An arginine followed by a tryptophan, in the N-terminal loop of a fabid (+)-neomenthol dehydrogenase, marked the site this antibody Fv was modelled against. The target sequence may cover only one domain of the enzyme.

The target: MHRWGSKETVVVVTGGNRGIGFEICRQLAGHGVTVVLTSRDESVGVESAKVLQEGGLMEVACHQLDILDPSSINQFADWLKENYGGLDILVSF

The starting Fv, numbered sequentially along each chain: VH: EVQLQQFGAELVKPGASVKISCKASGYIFSRSVMDWVKQSHGKSLEWIGDIDLRRDEIVYNQKFKGKATLTVDKSSSTAYMELRSLTSEDTAIYYCARELRLYITHWGQGTSVTVSS VL: DIVMTQSPSSLSVSAGEKVTMSCKSSQSLYYEDDDEDYLAWYQQKPGQPPKLLISGGTNRESGVPDRFTGSGSGTDFTLTISSVQAEDLAVYYCQNNYEDPLTFGAGTKLELK

Predicted complex (target, then binder):
Amino acid sequence: MHRWGSKETVVVVTGGNRGIGFEICRQLAGHGVTVVLTSRDESVGVESAKVLQEGGLMEVACHQLDILDPSSINQFADWLKENYGGLDILVSF
Amino acid sequence: EVQLQQFGAELVKPGASVKISCKASGYIFSRSVMDWVKQSHGKSLEWIGDIDLRRDEIVYNQKFKGKATLTVDKSSSTAYMELRSLTSEDTAIYYCARELRLYITHWGQGTSVTVSS
Amino acid sequence: DIVMTQSPSSLSVSAGEKVTMSCKSSQSLYYEDDDEDYLAWYQQKPGQPPKLLISGGTNRESGVPDRFTGSGSGTDFTLTISSVQAEDLAVYYCQNNYEDPLTFGAGTKLELK
Repeated sequence: MHRWGSKETVVVVTGGNRGIGFEICRQLAGHGVTVVLTSRDESVGVESAKVLQEGGLMEVACHQLDILDPSSINQFADWLKENYGGLDILVSF
Repeated sequence: EVQLQQFGAELVKPGASVKISCKASGYIFSRSVMDWVKQSHGKSLEWIGDIDLRRDEIVYNQKFKGKATLTVDKSSSTAYMELRSLTSEDTAIYYCARELRLYITHWGQGTSVTVSS
Repeated sequence: DIVMTQSPSSLSVSAGEKVTMSCKSSQSLYYEDDDEDYLAWYQQKPGQPPKLLISGGTNRESGVPDRFTGSGSGTDFTLTISSVQAEDLAVYYCQNNYEDPLTFGAGTKLELK
């Protein structure tokens, strides 16, 4: 049994709380892809992820991320590394 | 920070069973993979199996099927391994270990199981 | 099962010396689609659990000193310590992460004179 066959693909979406970013999160998660939805405002991100989770996509995670704020980036990177080991695809708007 | 807490030692009689625990903290337990590894004195490390909580799947090393049973309690973030029908060959240190992206990244301190006649 | 063969079984060196140790797998650990050798190296100091040093054959884990280098591919892998320090006293294990069951080498014990 090959272990690499079970490798998890992790996609991070910036601005995943609205518009094209949200729809990308919804479609990727609907195909079983591990999605981390991010937004500058934590509470908006949590609400957006909740909508997807209540729609059956329980595995969508969310985290605050402001790509213009080094402290936010560092906190997100640390959290991502500890819980997901990093990312495979970054979708940025 | 990731922590895997195991308790230090178990002294058991041949033929008995033992259930050892591993309390996890510092990461999302409910999506994680937990491995169990045996280290006998003077011998290398042997993989017992893993439990993948995201997929709800358990994989055992064929050598340990019938010997080891892996379970979890998600509400307490605790993994368990039960060893049955203990013999002197089961005397070892048993580690729980967190797997991330297919690699074992963090190890508990181990539980020493001694089977005495 | 993939057999992992480590050599030598032990090394005794002075602080500051360069050491290399070998790990050979009975099958290739390389997966083309990921461009990765599914091989890990662990350090186990006396009285402690193993600690992950290298993943993917060559990728140094966070917090691991630059003096540790993983190299090789396919079936032949090497761990190099460029200048051994006192705290490097340990047993070093390689591990197959390519397929179940996960298998470990017998270890290389590093001792300091």

All structures and binding effects here came from calculation, not experiment. The light chain lay along target residues Met1 to Lys7, while the heavy chain reached from Arg3 and Glu8 to the helix end at Asn83 and Tyr84. Each trial modified the best design so far, the template.

The first trial was heavy-chain Arg55→Ser + Arg101→Ser. Arg55, in CDR-H2, hydrogen-bonded to the target's Ser6 backbone. Arg101, in CDR-H3, lay against Tyr84 and Gly85 and paired with Asp88, but sat near the like charge of Lys7. The variant was predicted to bind worse. Ser55 lost contact and Ser101 only grazed the target, so serine was probably too short at one or both positions.

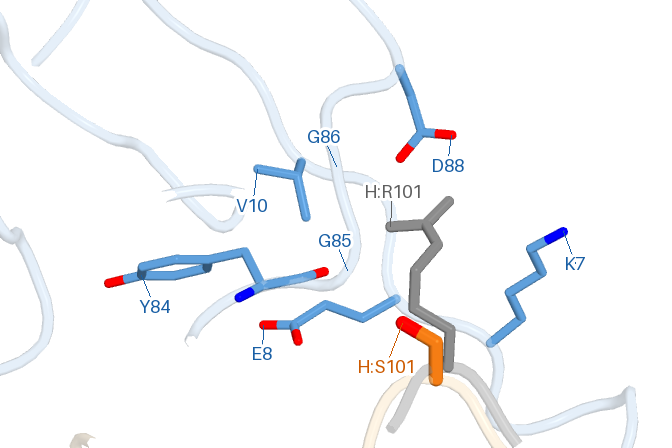
Heavy-chain Arg101→Ser near target Lys7, Tyr84, Gly85 and Asp88, with the old side chain gray, the new one orange and target residues blue. The close-ups each come from a single predicted structure, whose polar contacts are dashed; some don't hold up in repeat predictions, and the text doesn't count them.

Heavy-chain Ser30→Asp + Arg101→Gln changed the same arginine along with a CDR-H1 serine that had no stable contact. Predicted engagement intensified, and this became the template. Asp30 stayed unengaged, while Gln101 hydrogen-bonded to the backbones of target Glu8 and Tyr84, and heavy-chain Arg98 gained a salt bridge to Glu82. Glutamine plausibly kept enough reach without repelling Lys7, though Asp30 may have contributed.

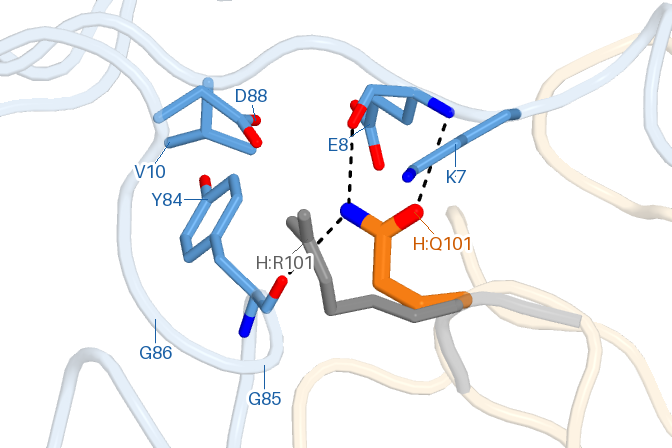
Heavy-chain Arg101→Gln among target Lys7, Glu8, Tyr84 and Asp88.

In light-chain Asp34→Asn + Tyr98→Asn, the CDR-L1 aspartate had only brushed target Trp4 and Lys7, while the CDR-L3 tyrosine rested on His2 and Trp4 and bonded backbone to backbone with Arg3. The modelled association seemed to hold, and the template was kept. Asn34 remained peripheral. Asn98 retained the backbone bond and hydrogen-bonded to His2, perhaps offsetting the lost ring.

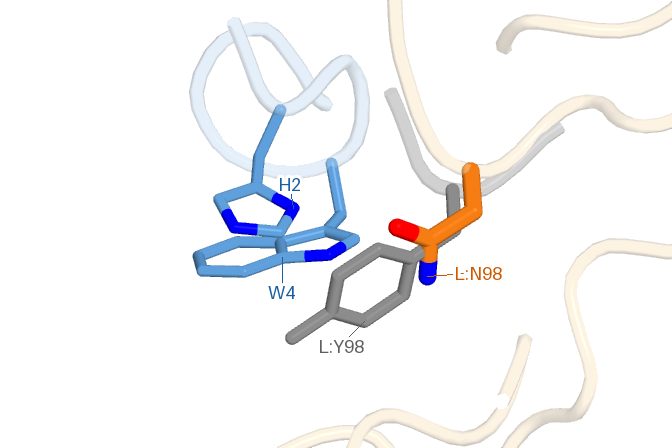
Light-chain Tyr98→Asn beside target His2 and Trp4.

Heavy-chain Ile28→Ser + Leu102→Asp replaced two aliphatic residues. Ile28, in CDR-H1, lay on target Asn83 and Tyr84. Leu102, in CDR-H3, lay on Arg3, Ser6 and Lys7 and bonded to Arg3 through its backbone. Next to the template, the variant was predicted to bind worse. Ser28 hydrogen-bonded to Asn83 and Asp102 to Ser6, which apparently did not repay the lost packing and the lost bond to Arg3.

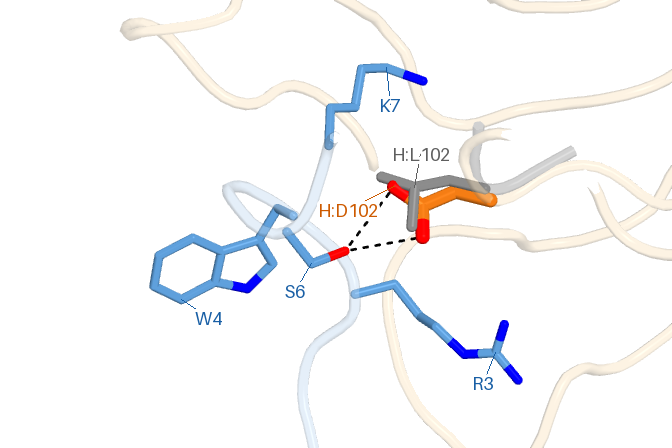
Heavy-chain Leu102→Asp among target Arg3, Trp4, Ser6 and Lys7.

Light-chain Asn97→Gln + Glu99→Asp altered CDR-L3 residues at the margin of contact, Asn97 near target Arg3 and Glu99 near Met1 to Arg3. The binder ended up with better predicted binding, and both substitutions were carried forward. Gln97 hydrogen-bonded to Arg3. Asp99 bonded to His2 and the Arg3 backbone and leaned on Trp4, while light-chain Tyr98 now paired its backbone with Trp4. Lengthening one side chain and shortening the other seems to have fitted the two loops together.

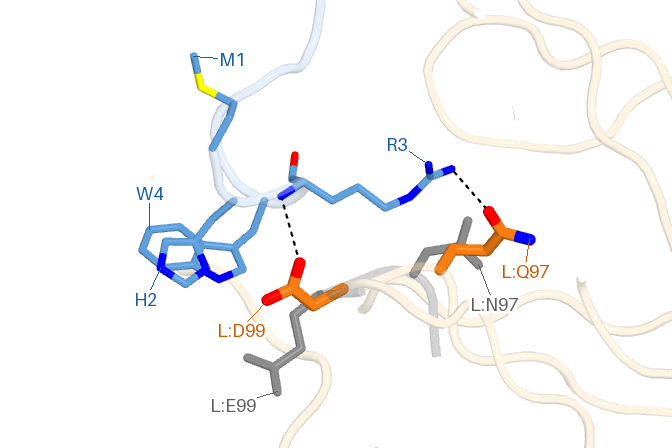
Light-chain Asn97→Gln + Glu99→Asp along target Met1, His2, Arg3 and Trp4.

Next came light-chain Asp34→Glu + Leu102→Glu. Asp34 skimmed target Gly5 and Lys7, and this leucine, in CDR-L3, rested against Arg3. The model suggested that the variant bound worse. Glu34 stayed marginal and Glu102 formed a salt bridge with Arg3, but light-chain Tyr98 lost its backbone bond to Trp4 and Asp99 its packing there. The new ion pair may have come at the cost of the loop's fit.

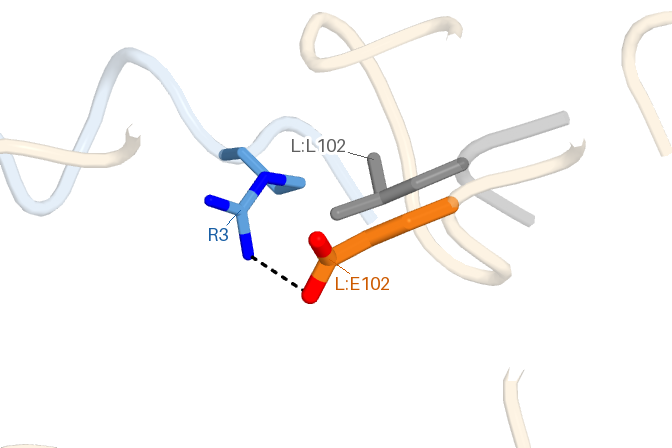
Light-chain Leu102→Glu beside target Arg3.

Heavy-chain Arg55→Tyr + light-chain Leu102→Phe put rings in place of residues touching the target's Ser6 backbone and Arg3, respectively. Predicted engagement faded sharply. Tyr55 found no lasting partner. Phe102 still met Arg3, but light-chain Gln97 and Tyr98 lost their backbone bonds to Arg3 and Trp4, suggesting again that replacing this leucine unsettled CDR-L3.

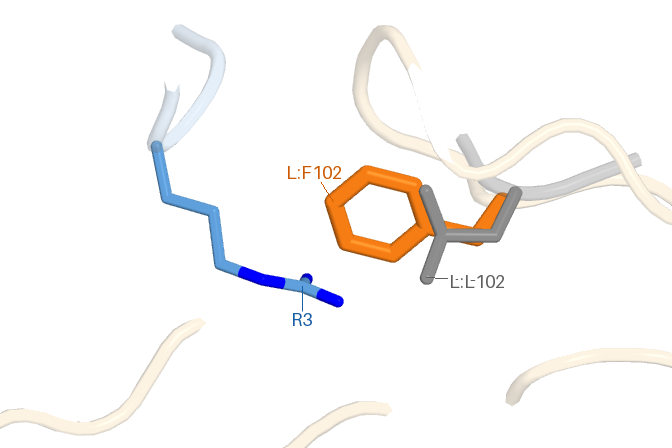
Light-chain Leu102→Phe beside target Arg3.

Heavy-chain Tyr27→Asp + light-chain Asp34→Ala changed two fringe residues, the CDR-H1 tyrosine just reaching target Asn83 and the aspartate Gly5 and Lys7. The computed association deteriorated greatly. Neither replacement held a contact, and heavy-chain Ile28 lost its backbone bond to Asn83. Tyr27 may have been supporting its own loop.

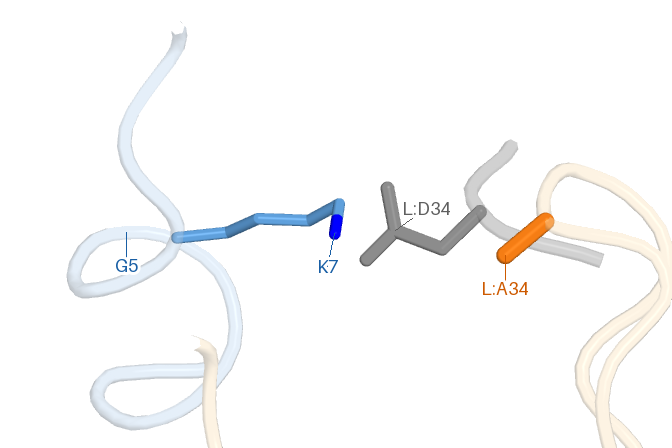
Light-chain Asp34→Ala near target Gly5 and Lys7.

In heavy-chain Arg31→Gln + Leu100→Gly, the CDR-H1 arginine had paired with target Glu8 and lain on Tyr84, and the CDR-H3 leucine had covered Tyr84 and Gly85. Compared with the template, the variant was expected to bind far worse. It could not be placed reliably on the target, so its contacts are unknown. Removing a charge and a nonpolar cover together may have left this region unanchored.

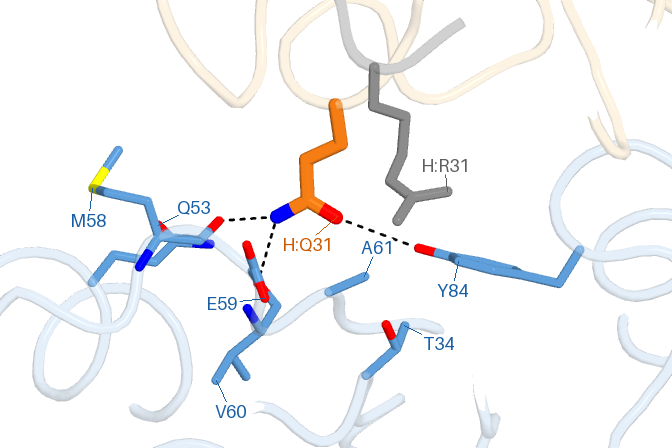
Heavy-chain Arg31→Gln, shown with target Thr34, Glu59 and Tyr84.

Heavy-chain Tyr27→Phe + light-chain Tyr31→Phe removed the hydroxyls from one ring at the edge of target Asn83 and another, in CDR-L1, lying on Trp4 and Gly5. The binder came out worse in predicted binding. Both rings kept much the same contacts, and although heavy-chain Arg55 released Ser6, the contacts offer no clear explanation.

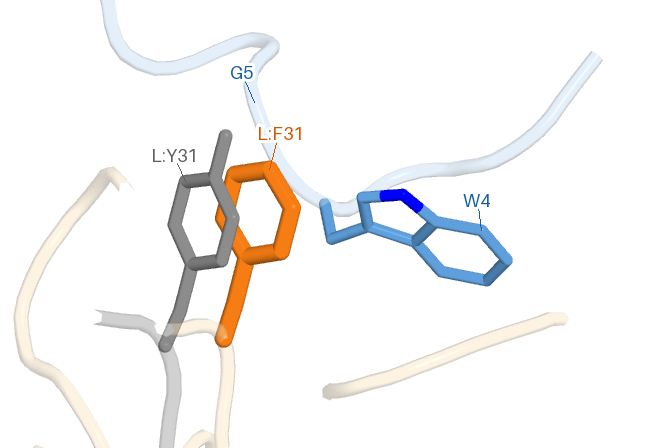
Light-chain Tyr31→Phe against target Trp4 and Gly5.

Heavy-chain Leu102→Phe + light-chain Tyr98→Phe changed the leucine on target Arg3 and Lys7 and the tyrosine on Trp4. The variant probably bound far worse, according to the model. Both phenylalanines packed against the target, but neither kept its predecessor's backbone bond. Aspartate at heavy-chain 102 had also lost the bond to Arg3, so leucine's shape may be what positions that backbone.

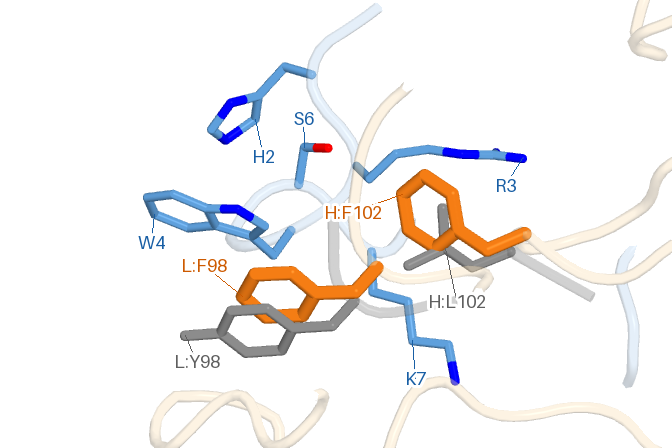
Heavy-chain Leu102→Phe + light-chain Tyr98→Phe around target Arg3, Trp4, Ser6 and Lys7.

Light-chain Tyr31→Asp + Gln97→Asn replaced the ring on target Trp4 and Gly5 and undid the glutamine bonded to Arg3. Engagement was predicted to fade. Asp31 touched Trp4 but not Gly5, Asn97 scarcely reached Arg3, and the backbone bond from light-chain Tyr98 slipped back from Trp4 to Arg3. Glutamine's extra length had probably helped set that alignment.

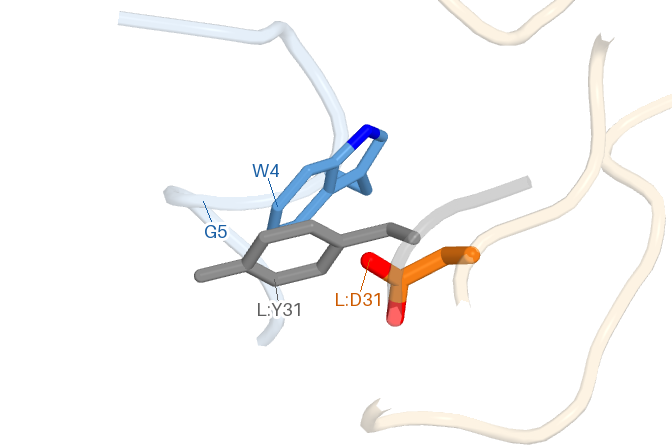
Light-chain Tyr31→Asp near target Trp4 and Gly5.

Heavy-chain Ile28→Val + light-chain Tyr31→Glu trimmed the side chain on target Asn83 and put an acid in place of the ring on Trp4 and Gly5. The modelled association seemed to deteriorate steeply. Val28 kept only its backbone bond to Asn83, Glu31 missed Gly5, and CDR-L3 loosened on Trp4. Each replacement covered less of the target, which likely mattered.

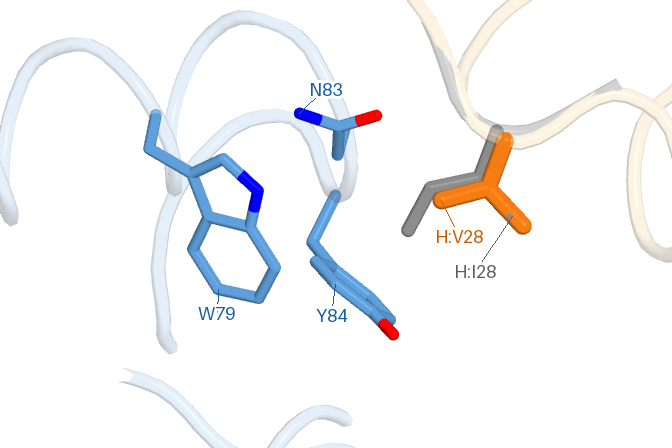
Heavy-chain Ile28→Val near target Trp79, Asn83 and Tyr84.

Heavy-chain Ile28→His + light-chain Glu36→Asp changed that isoleucine on Asn83 together with a CDR-L1 glutamate paired with target Lys7. Against the template, predicted binding was far worse. Yet His28 spread over Trp79, Asn83 and Tyr84, and Asp36 kept the salt bridge. Light-chain Asp99 came off Trp4, but the contacts do not account for so large a drop.

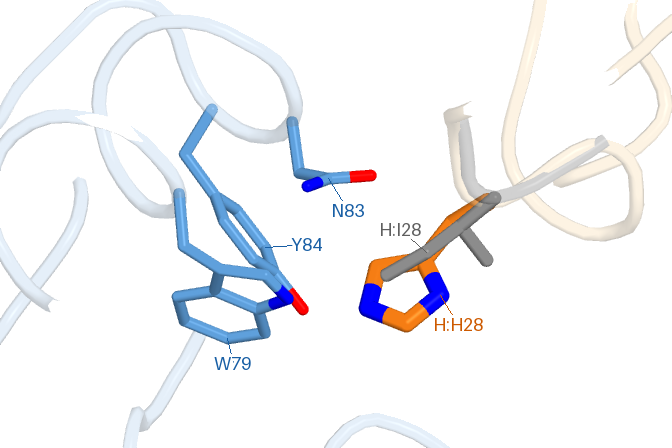
Heavy-chain Ile28→His against target Trp79, Asn83 and Tyr84.

In heavy-chain Arg31→Asn + Tyr103→Val, the arginine had held target Glu8 and Tyr84, while the CDR-H3 tyrosine had only grazed Arg3. The binder ended up far worse in computed binding. Asn31 stayed on Tyr84 and bonded to the Asn83 backbone but lost Glu8. Val103 made no stable contact, and heavy-chain Leu102 and light-chain Gln97 lost their backbone bonds to Arg3. Either the missing charge or the missing ring could be responsible.

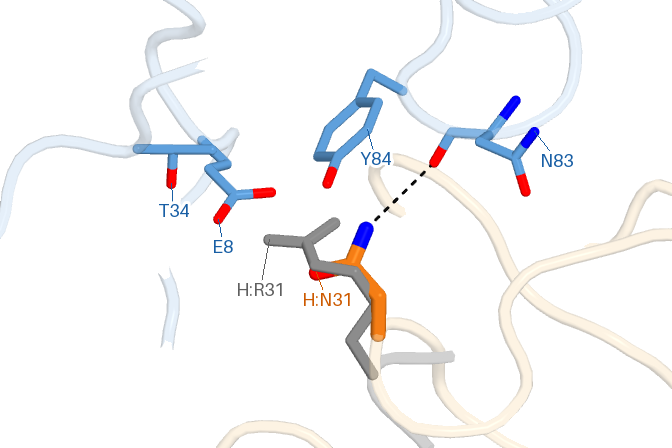
Heavy-chain Arg31→Asn near target Glu8, Asn83 and Tyr84.

Heavy-chain Tyr27→Arg + light-chain Asp34→Arg brought positive charge to the fringe positions near target Asn83 and near Gly5 and Lys7. The prediction was that the variant bound worse. Arg34 engaged Lys7, Thr9 and Asp88, but Arg27 found no partner and heavy-chain Ile28 again lost its bond to Asn83. Disturbing CDR-H1 may have outweighed the light chain's gains.

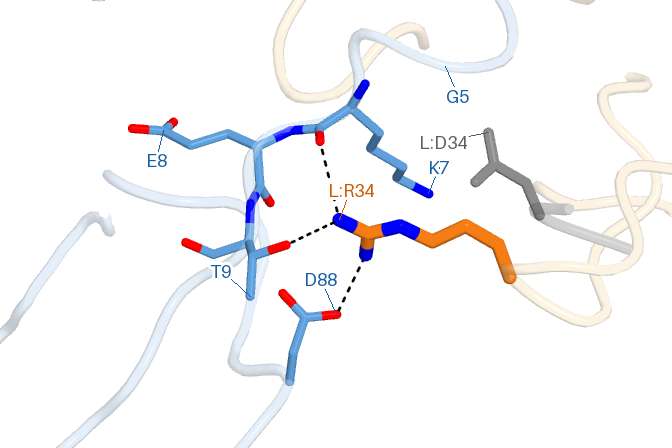
Light-chain Asp34→Arg among target Lys7, Thr9 and Asp88.

Heavy-chain Leu100→Trp + light-chain Glu36→Asp enlarged the residue over target Tyr84 and Gly85 and shortened the partner of Lys7. Predicted engagement fell away severely, and no trustworthy complex emerged. Tryptophan may have been too bulky, although Asp36 had also appeared in an earlier steep decline.

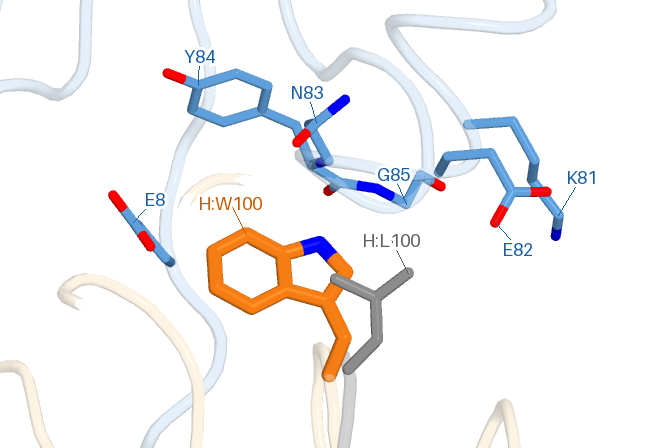
Heavy-chain Leu100→Trp near target Asn83, Tyr84 and Gly85.

Heavy-chain Asp52→Asn + light-chain Asp100→Tyr neutralized two acids, one in CDR-H2 without stable contact and one in CDR-L3 just reaching target Arg3. The modelled association seemed to improve, and the pair joined the template. Asn52 remained unengaged, whereas Tyr100 lay against Arg3 and light-chain Asp99 settled onto His2, though Glu36 let go of Lys7. An aromatic ring suits arginine's flat, charged end, but its share cannot be separated from that of Asn52.

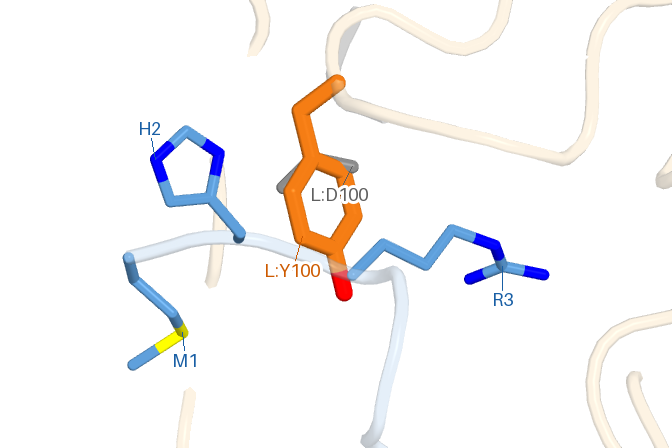
Light-chain Asp100→Tyr beside target Met1, His2 and Arg3.

This was the best design of the run, with a confidently modelled interface and far better predicted binding than the start. It carried heavy-chain Ser30→Asp + Asp52→Asn + Arg101→Gln and light-chain Asn97→Gln + Glu99→Asp + Asp100→Tyr.

Its sequence: VH: EVQLQQFGAELVKPGASVKISCKASGYIFDRSVMDWVKQSHGKSLEWIGDINLRRDEIVYNQKFKGKATLTVDKSSSTAYMELRSLTSEDTAIYYCARELQLYITHWGQGTSVTVSS VL: DIVMTQSPSSLSVSAGEKVTMSCKSSQSLYYEDDDEDYLAWYQQKPGQPPKLLISGGTNRESGVPDRFTGSGSGTDFTLTISSVQAEDLAVYYCQNQYDYPLTFGAGTKLELK

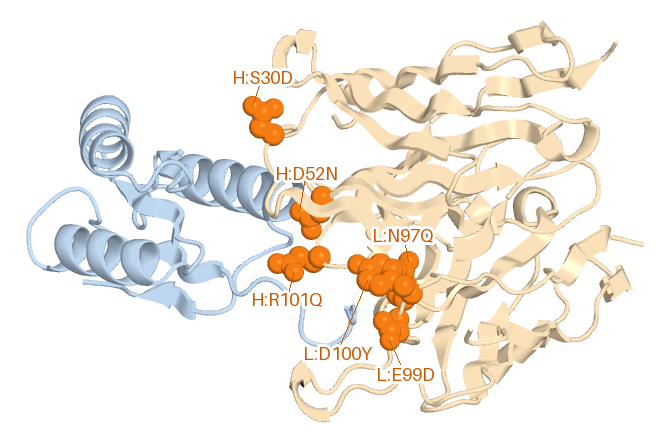
The whole final complex, with the target pale blue, the binder pale orange and side chains that differ from the start as orange spheres.

Because substitutions came in pairs, the preferences at single positions are inferences. The predictions favor enclosing target Arg3 with mixed chemistry: an acid at heavy-chain 99, a long amide at light-chain 97, a ring at light-chain 100 and leucine at position 102 of both chains. Around His2 and Trp4 they favor a short acid at light-chain 99, tyrosine at light-chain 31 and a backbone bond from light-chain 98. Target Glu8 was best served by heavy-chain arginines at 31 and 54 and a neutral glutamine at 101. The stretch from Glu82 to Gly85 suited heavy-chain Arg98, Ile28 and Leu100, with Tyr27 left in place.

The predictions disfavor shrinking, enlarging or charging those aliphatic side chains, removing the charge of heavy-chain Arg31, and shortening light-chain Glu36. Added salt bridges did not rescue variants that lost backbone bonds to target Arg3, Trp4 or Asn83.